The target is HxsD, a His-Xaa-Ser system protein from Vibrionaceae, or possibly one domain of it. The site pairs an exposed strand at its N-terminus with a helix bearing acidic and hydrophobic side chains.

Target: MLIHQLEKSTFSESVVRHALYWMSPLTTWKLADEDIRWTVHFSSQDEDIILEFERLLNDYLLREKLSKKTSSYLEGISAAVLSSVEKKLSK

Starting nanobody: DVQLVESGGGLVQPGGSLRLSCAASGRTFSINAMGWFRQAPGKEREFIGAIRLSGNFIYYALSEKGRFTISRDNSKNTLYLQMNSLRPEDTAVYYCAASTAPYGTFQSSVDYWGQGTLVTVSS

Predicted structure:
């Protein structure tokens, strides 16, 4: 059994669970919420499981960062559009 | 080259705690992973866990219910092993290890070993 620990400050629950979804064909796993850390228990003792999990974690972390950047941009556009609509309605 | 020096071993009573340190020096920029092993008298060396420096990933092979915690001080190139709730069966020489391999599992790619530090758990 391999136990992997992750800092919650770096890895959100979403990132961890998205990565773990793709681990299910390879190994069974259990996710524990331990105050400042995520702890994952893998039934496999094959260290290659850790390499694959790390790859998926990095991929989903990047996806999350890009999503936040895009959302911030879209929020700015939405605010500008809403302001324009409000000006029209207040004539 | 890379040199690894362990410290913090000693005699401790059952239920006690110790923190082992491993100071890395030399070409430390080439290190990709570090980890801990132990070897009890008459037994084979046992993998405890490792930290992969890219991504700062920590994992454990030893089923100790969270008694052992690996951490690292990046600013000092120092690896730690915090051992809690120690038992007589934890008595062993504890080794720090490092890998400079760019890919592969930690256990298959260890390049450098420390001298070891003895931990004795006895009443």
């Amino acid at each position: 059994m391999l136990i992997h620990q992750l800092e919650k400050s770096t890895f959100s629950e979403s990132v961890v669970r998205h990565a773990l979804y793709w681990m299910s064909p390879l190994t069974t796993w259990k996710l524990a919420d331990e105050d400042i850390r995520w702890t994952v228990h893998f039934s496999s003792q094959d260290e290659d499981i850790i390499l694959e999990f790390e790859r998926l974690l990095n991929d989903y972390l990047l996806r999350e960062k890009l999503s936040k950047k895009t959302s911030s941009y879209l929020e700015g556009i939405s605010a500008a559009v809403l302001s324009s609509v409000e000006k029209k309605l207040s004539k | 080259d890379v040199q690894l020096v362990e410290s913090g071993g000693g005699l401790v009573q059952p239920g006690g705690s110790l923190r082992l340190s491993c100071a890395a020096s030399g070409r430390t920029f080439s290190i990709n992973a570090m980890g801990w092993f132990r070897q009890a008298p008459g037994k084979e060396r046992e993998f405890i866990g490792a930290i992969r420096l890219s991504g700062n990933f920590i994992y454990y092979a030893l089923s100790e219910k969270g008694r052992f915690t690996i951490s690292r001080d990046n600013s000092k190139n120092t690896l730690y092993l915090q051992m809690n709730s120690l038992r007589p069966e934890d008595t062993a020489v504890y080794y720090c290890a490092a890998s400079t391999a760019p890919y592969g599992t930690f256990q298959s790619s260890v390049d450098y070993w420390g001298q070891g530090t003895l931990v004795t758990v006895s009443s």

All structures and binding outcomes here are computed predictions, not measurements. Numbering runs sequentially along each chain, without an antibody scheme. Swaps are always in the binder, and each variant is built on the running best and compared with it.

## Variant 1: CDR3 side chains

Problem: Tyr103 has no steady contact, while Thr105 rests against target Glu47, Asp48 and Leu51. Would binding be better or worse after Tyr103 to Val and Thr105 to Phe?

Solution: Worse, the prediction says, with no reliable pose. Phenylalanine may be too bulky here, though either swap could be responsible.

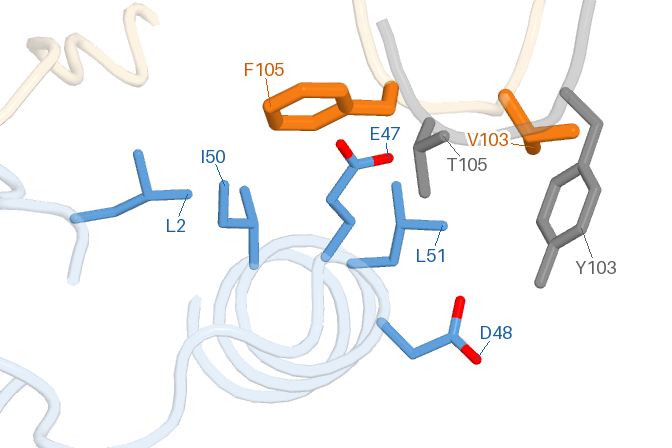
Tyr103 to Val and Thr105 to Phe near target Glu47 and Leu51, with old side chains gray, new ones orange and target residues blue. Only one of the repeated predictions is pictured each time, with dashes for its possible hydrogen bonds; the description keeps to bonds found in a majority of the models.

## Variant 2: CDR1 and CDR2

Problem: Phe29 lacks a steady contact, and Arg52 forms a salt bridge with target Glu54. Are Phe29 to Ser and Arg52 to Asn beneficial?

Solution: No, they are predicted to be detrimental. Short, neutral asparagine cannot keep the bridge, which probably matters.

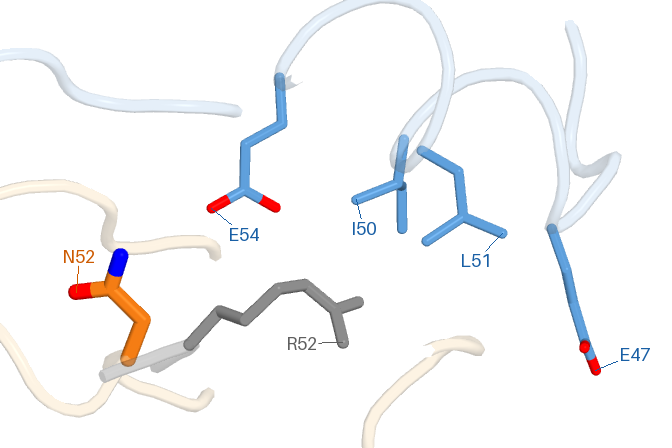
Arg52 to Asn beside target Glu54.

## Variant 3: Larger side chains

Problem: Gly55 grazes target Phe11, Phe57 nestles among target His4, Leu6, Phe11 and the helix, and Thr105 meets target Leu51. Are Gly55 to Ala, Phe57 to Tyr and Thr105 to Leu likely to hurt?

Solution: Yes, they are expected to hurt. The pose is too uncertain to show why.

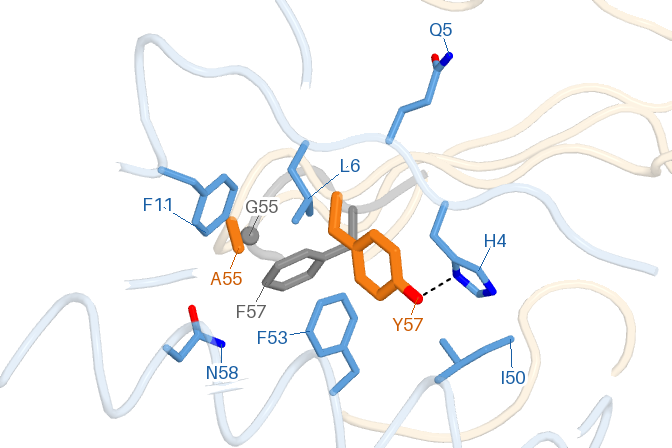
Gly55 to Ala and Phe57 to Tyr near target His4 and Phe11.

## Variant 4: Proline in CDR2

Problem: Gly55 and Phe57 both border target Phe11. Is the interaction reinforced by Gly55 to Pro and Phe57 to Tyr?

Solution: No, the modelled interaction is undermined. Proline may restrict a turn that glycine makes easily.

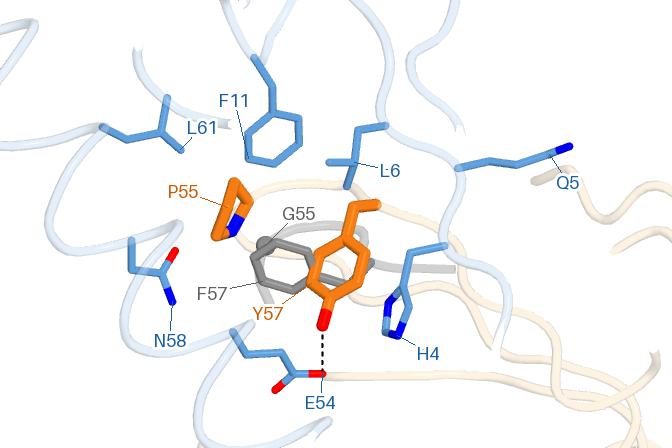
Gly55 to Pro and Phe57 to Tyr near target Phe11 and Asn58.

## Variant 5: Along CDR2

Problem: Arg52 pairs with target Glu54, Ser54 has no steady partner, and Gly55 skims target Phe11. Would binding be better or worse after Arg52 to Asn, Ser54 to Ala and Gly55 to Leu?

Solution: Worse, as computed. The missing salt bridge is again a suspect.

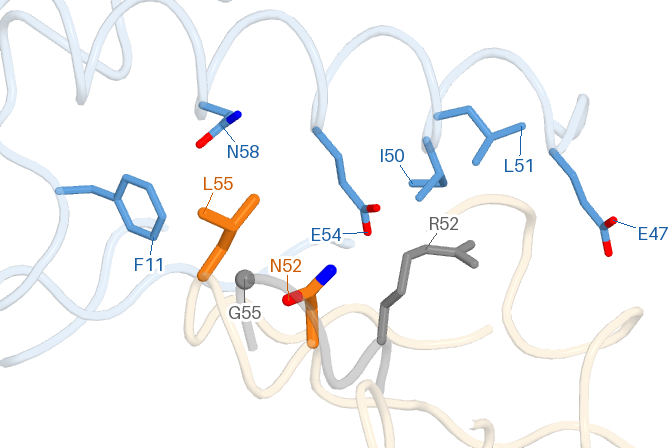
Arg52 to Asn and Gly55 to Leu near target Glu54 and Phe11.

## Variant 6: Position 54

Problem: Ser54 makes no lasting contact with the target. Can Ser54 to Val be regarded as beneficial?

Solution: Yes, a benefit is predicted, and Val54 enters the running best. Valine makes no lasting contact either, so contacts don't explain the gain.

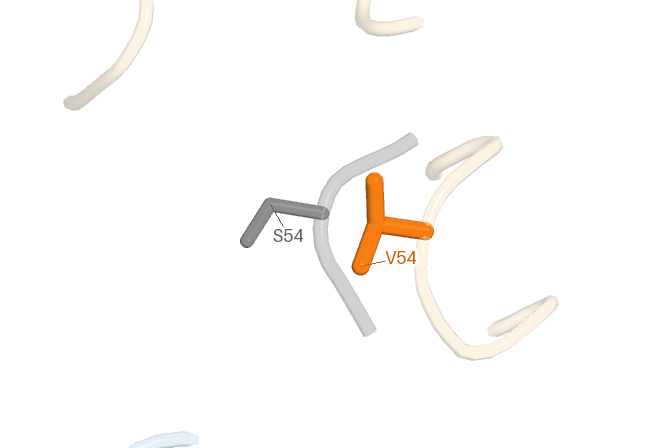
Ser54 to Val, with no target residue close enough to draw.

## Variant 7: Neighbors in CDR2

Problem: Asn56 brushes target Gln5, and Phe57 sits between the target's strand and helix. Are Asn56 to Gly and Phe57 to Tyr likely to hurt?

Solution: Yes, predicted binding suffers badly. Glycine may loosen the loop, or the added hydroxyl may fit poorly in this setting.

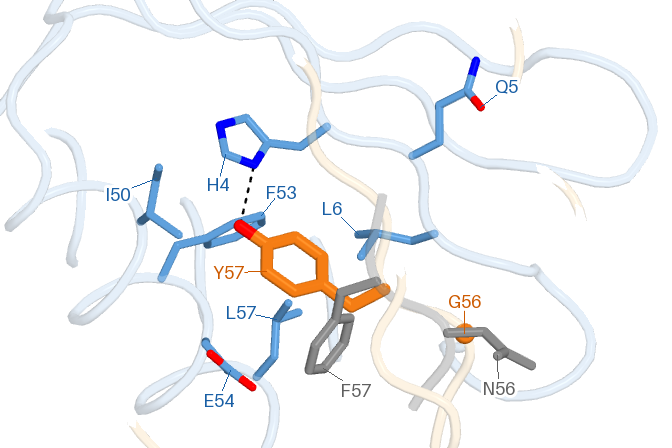
Asn56 to Gly and Phe57 to Tyr near target His4 and Gln5.

## Variant 8: Smaller side chains

Problem: Phe29 and Ala101 have no steady contacts, whereas Arg52 bridges to target Glu54. Do Phe29 to Ser, Arg52 to Ser and Ala101 to Gly reinforce the interaction?

Solution: No, it is severely undermined in the model. A likely reason is that serine, like asparagine, cannot supply the positive charge.

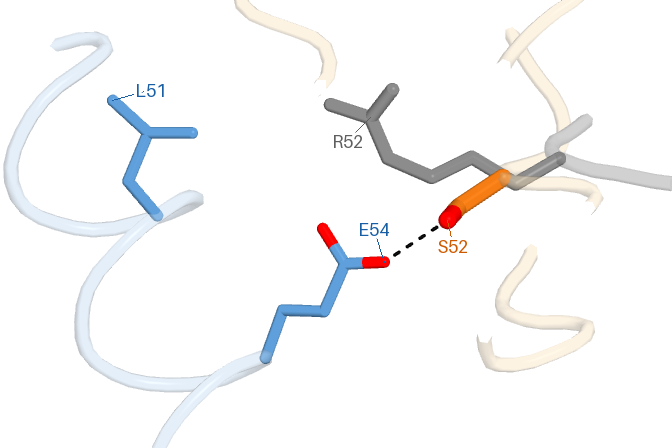
Arg52 to Ser near target Leu51 and Glu54.

## Variant 9: Across the interface

Problem: Phe57 touches target Leu6 and Leu57, Thr105 touches target Leu51, and Gln107 hydrogen-bonds to target Glu47. Would binding be better or worse after Phe57 to Arg, Thr105 to Leu and Gln107 to Tyr?

Solution: Far worse, by prediction. Burying arginine among leucines is plausibly costly, although the other swaps may contribute.

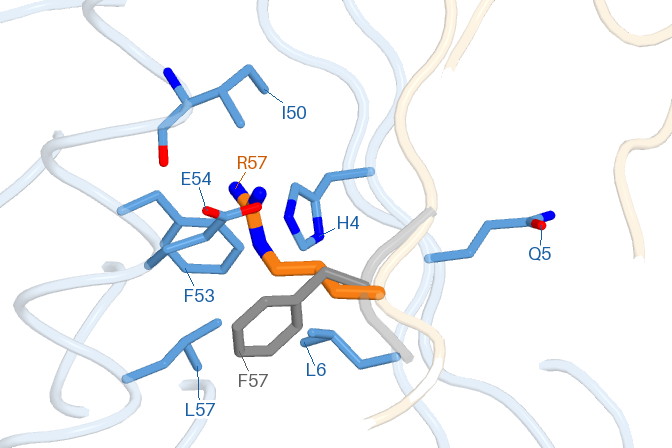
Phe57 to Arg, laid onto the earlier pose, near target Leu6 and Leu57.

## Variant 10: Position 59

Problem: Tyr59 lies against target His4 and Ile50 and hydrogen-bonds to target Glu47. Is Tyr59 to Val beneficial?

Solution: No, the computed effect is detrimental. Valine probably cannot span the surface that the ring covers.

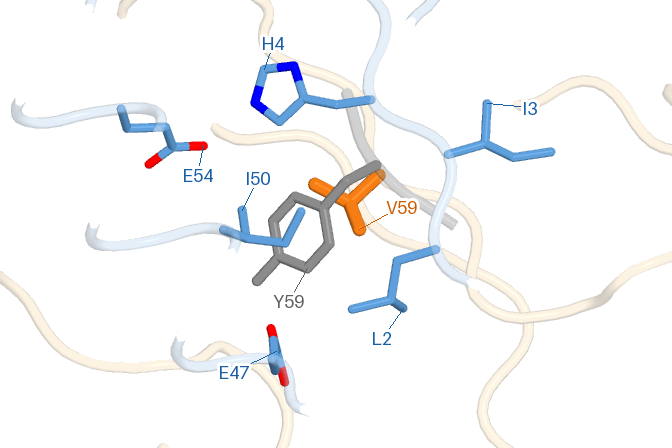
Tyr59 to Val near target His4, Glu47 and Ile50.

## Variant 11: Position 106

Problem: Phe106 hydrogen-bonds to target Glu47 through its own backbone. Is Phe106 to Asn likely to hurt?

Solution: Yes, the predicted loss is large, and no dependable pose emerges. Asparagine could make the same backbone bond, so the ring may be holding CDR3 in shape.

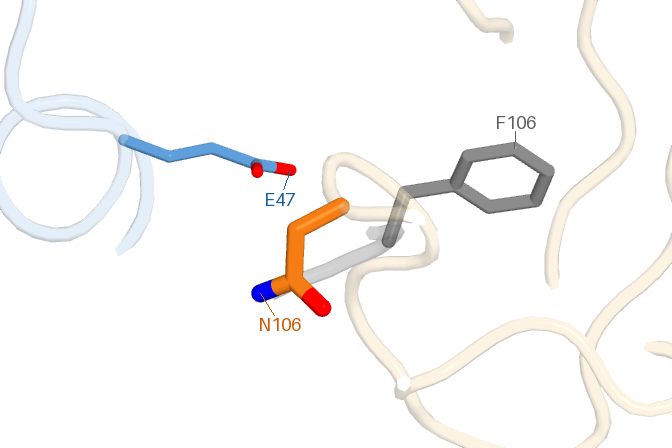
Phe106 to Asn, laid onto the earlier pose, near target Glu47.

## Variant 12: CDR2 and CDR3

Problem: Gly55 only just reaches target Phe11, Phe57 contacts that ring and its neighbors, and Tyr103 has no steady partner. Do Gly55 to Leu, Phe57 to Tyr and Tyr103 to Arg reinforce the interaction?

Solution: Yes, the predicted gain is large, and all three join the running best. Leu55 covers target Phe11, Glu54, Leu57 and Asn58. Tyr57 leaves target Phe11, hydrogen-bonds to target His4 and reaches target Ile50 and Phe53. Arg103 merely grazes target Leu51, while Tyr59 trades target Glu47 for Leu2.

Both Leu55 and Tyr57 appear separately in earlier losing variants. They may work as a pair, with leucine covering the spot that tyrosine vacates, but Arg103 could share the credit.

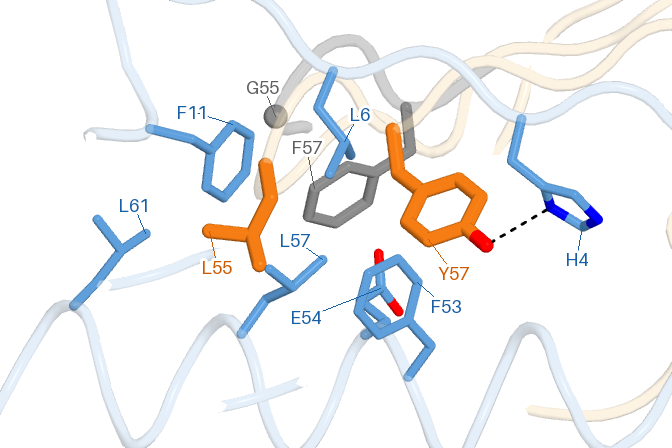
Gly55 to Leu and Phe57 to Tyr near target His4, Phe11 and Phe53.

## Variant 13: The flanks of CDR3

Problem: Neither Ala101 nor Val110 steadily touches the target. Would binding be better or worse after Ala101 to Pro and Val110 to Ile?

Solution: Better, according to the model, and both are carried forward. Neither gains a steady contact, so the effect may come through loop shape. Elsewhere, binder Phe47 meets target Leu2 and Thr105 meets target Ile50 and Leu51, while binder Tyr60 loses hydrogen bonds to target Gln5 and Arg37.

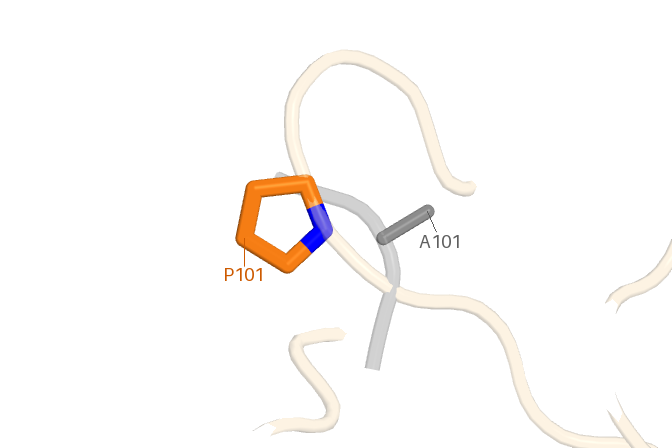
Ala101 to Pro, with no target residue near enough to show.

## Variant 14: Position 52

Problem: Arg52 still pairs with target Glu54. Can Arg52 to Asn on its own be regarded as beneficial?

Solution: No, it is predicted to be highly detrimental. This variant isolates the arginine, strengthening the case that its salt bridge anchors the binder.

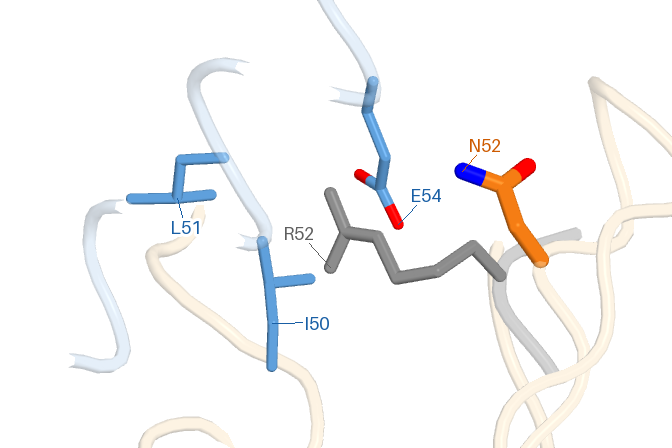
Arg52 to Asn near target Ile50, Leu51 and Glu54.

## Variant 15: Moving a charge

Problem: Tyr59 covers target Leu2, His4 and Ile50. Arg103 now forms a salt bridge with target Glu47, which Ser108 lightly touches. Are Tyr59 to Arg, Arg103 to Met and Ser108 to Ala likely to hurt?

Solution: Yes, they are expected to hurt a great deal. Losing an aromatic ring and a charge pair together could explain it.

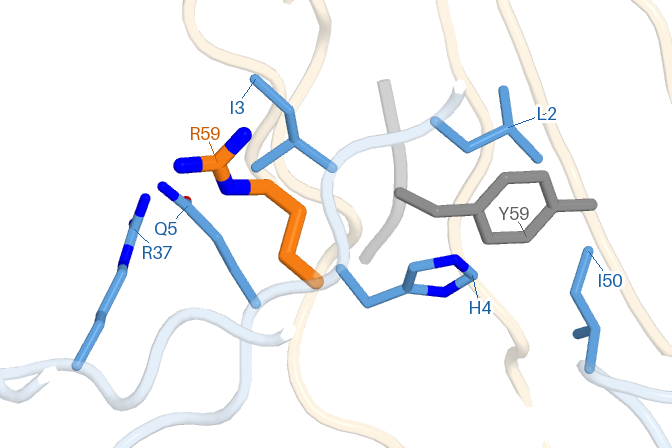
Tyr59 to Arg, laid onto the earlier pose, near target Leu2, His4 and Ile50.

## Variant 16: Positions 55, 57 and 103

Problem: Leu55 lies against target Phe11 and Leu61, Tyr57 hydrogen-bonds to target His4, and Arg103 pairs with target Glu47. Do Leu55 to Gly, Tyr57 to Phe and Arg103 to His reinforce the interaction?

Solution: No, predicted binding is greatly undermined, and the pose shifts. Gly55 scarcely reaches target Phe11, Phe57 lacks the hydrogen bond, and His103 finds no steady partner. The trio appears important, though the individual shares remain unknown.

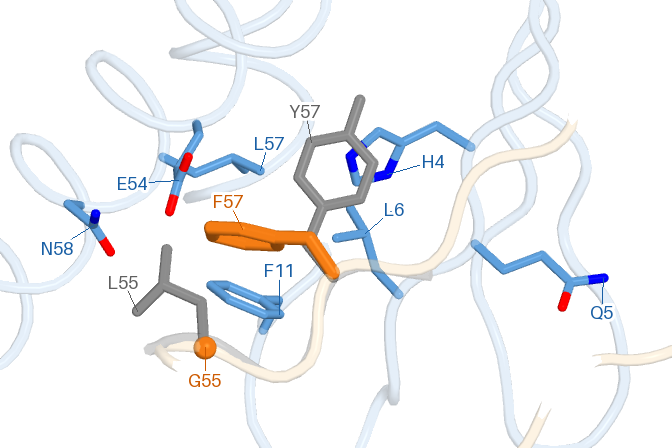
Leu55 to Gly and Tyr57 to Phe near target His4 and Phe11.

## Variant 17: Positions 52, 57 and 108

Problem: Arg52 bridges to target Glu54, Tyr57 bonds to target His4, and Ser108 skims target Glu47. Would binding be better or worse after Arg52 to Pro, Tyr57 to Phe and Ser108 to Gly?

Solution: Far worse in the prediction, with no trustworthy pose. Given variant 14, losing the arginine could be enough.

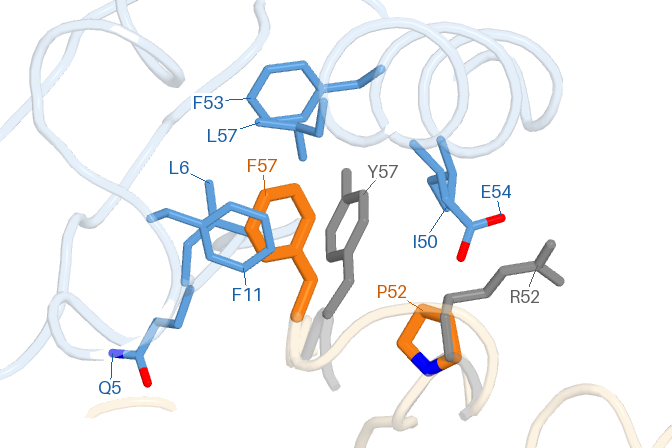
Arg52 to Pro and Tyr57 to Phe, laid onto the earlier pose, near target Phe53 and Glu54.

## What HxsD wants from a binder

The overall best is variant 13, predicted to bind far better than the start, with a confidently modelled interface. It carries Ser54 to Val, Gly55 to Leu, Phe57 to Tyr, Ala101 to Pro, Tyr103 to Arg and Val110 to Ile.

Final nanobody: DVQLVESGGGLVQPGGSLRLSCAASGRTFSINAMGWFRQAPGKEREFIGAIRLVLNYIYYALSEKGRFTISRDNSKNTLYLQMNSLRPEDTAVYYCAASTPPRGTFQSSIDYWGQGTLVTVSS

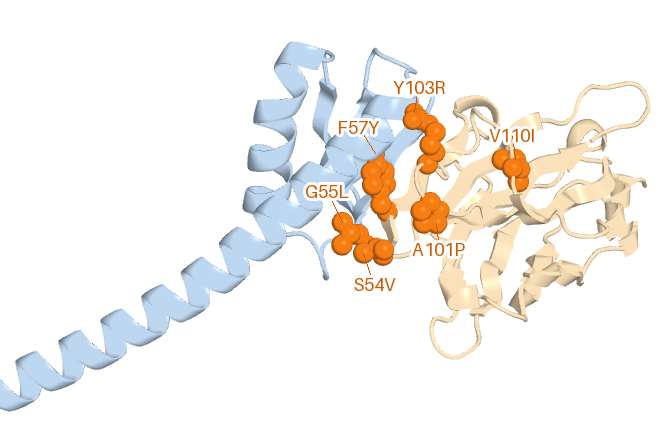
The final complex, with the target pale blue, the binder pale orange and side chains that differ from the start as orange spheres.

The predictions favor a hydrophobic center with positive charges beside it. Leu55 covers the patch around target Phe11, Tyr57 fits between strand and helix while bonding to target His4, and Tyr59 lays a ring across target Leu2, His4 and Ile50. Arg52 and Arg103 pair with target Glu54 and Glu47 respectively, with the firmer evidence behind Arg52.

Around this center, the backbones of binder Ile58, Tyr60 and Leu62 zip onto target Gln5, Ile3 and Met1, and the binder's polar Thr105 and Gln107 engage target Glu47. Val54 and the combination of Pro101 and Ile110 seem to help indirectly.

The predictions argue against removing the charge at binder position 52, shrinking Tyr59, or replacing Phe106 with a small polar residue. Charge at 57 and bulk at 105 also look unfavorable, though both appear only alongside other swaps. Leu55, Tyr57 and Arg103 are best kept together, since their predicted benefit is seen only as a set.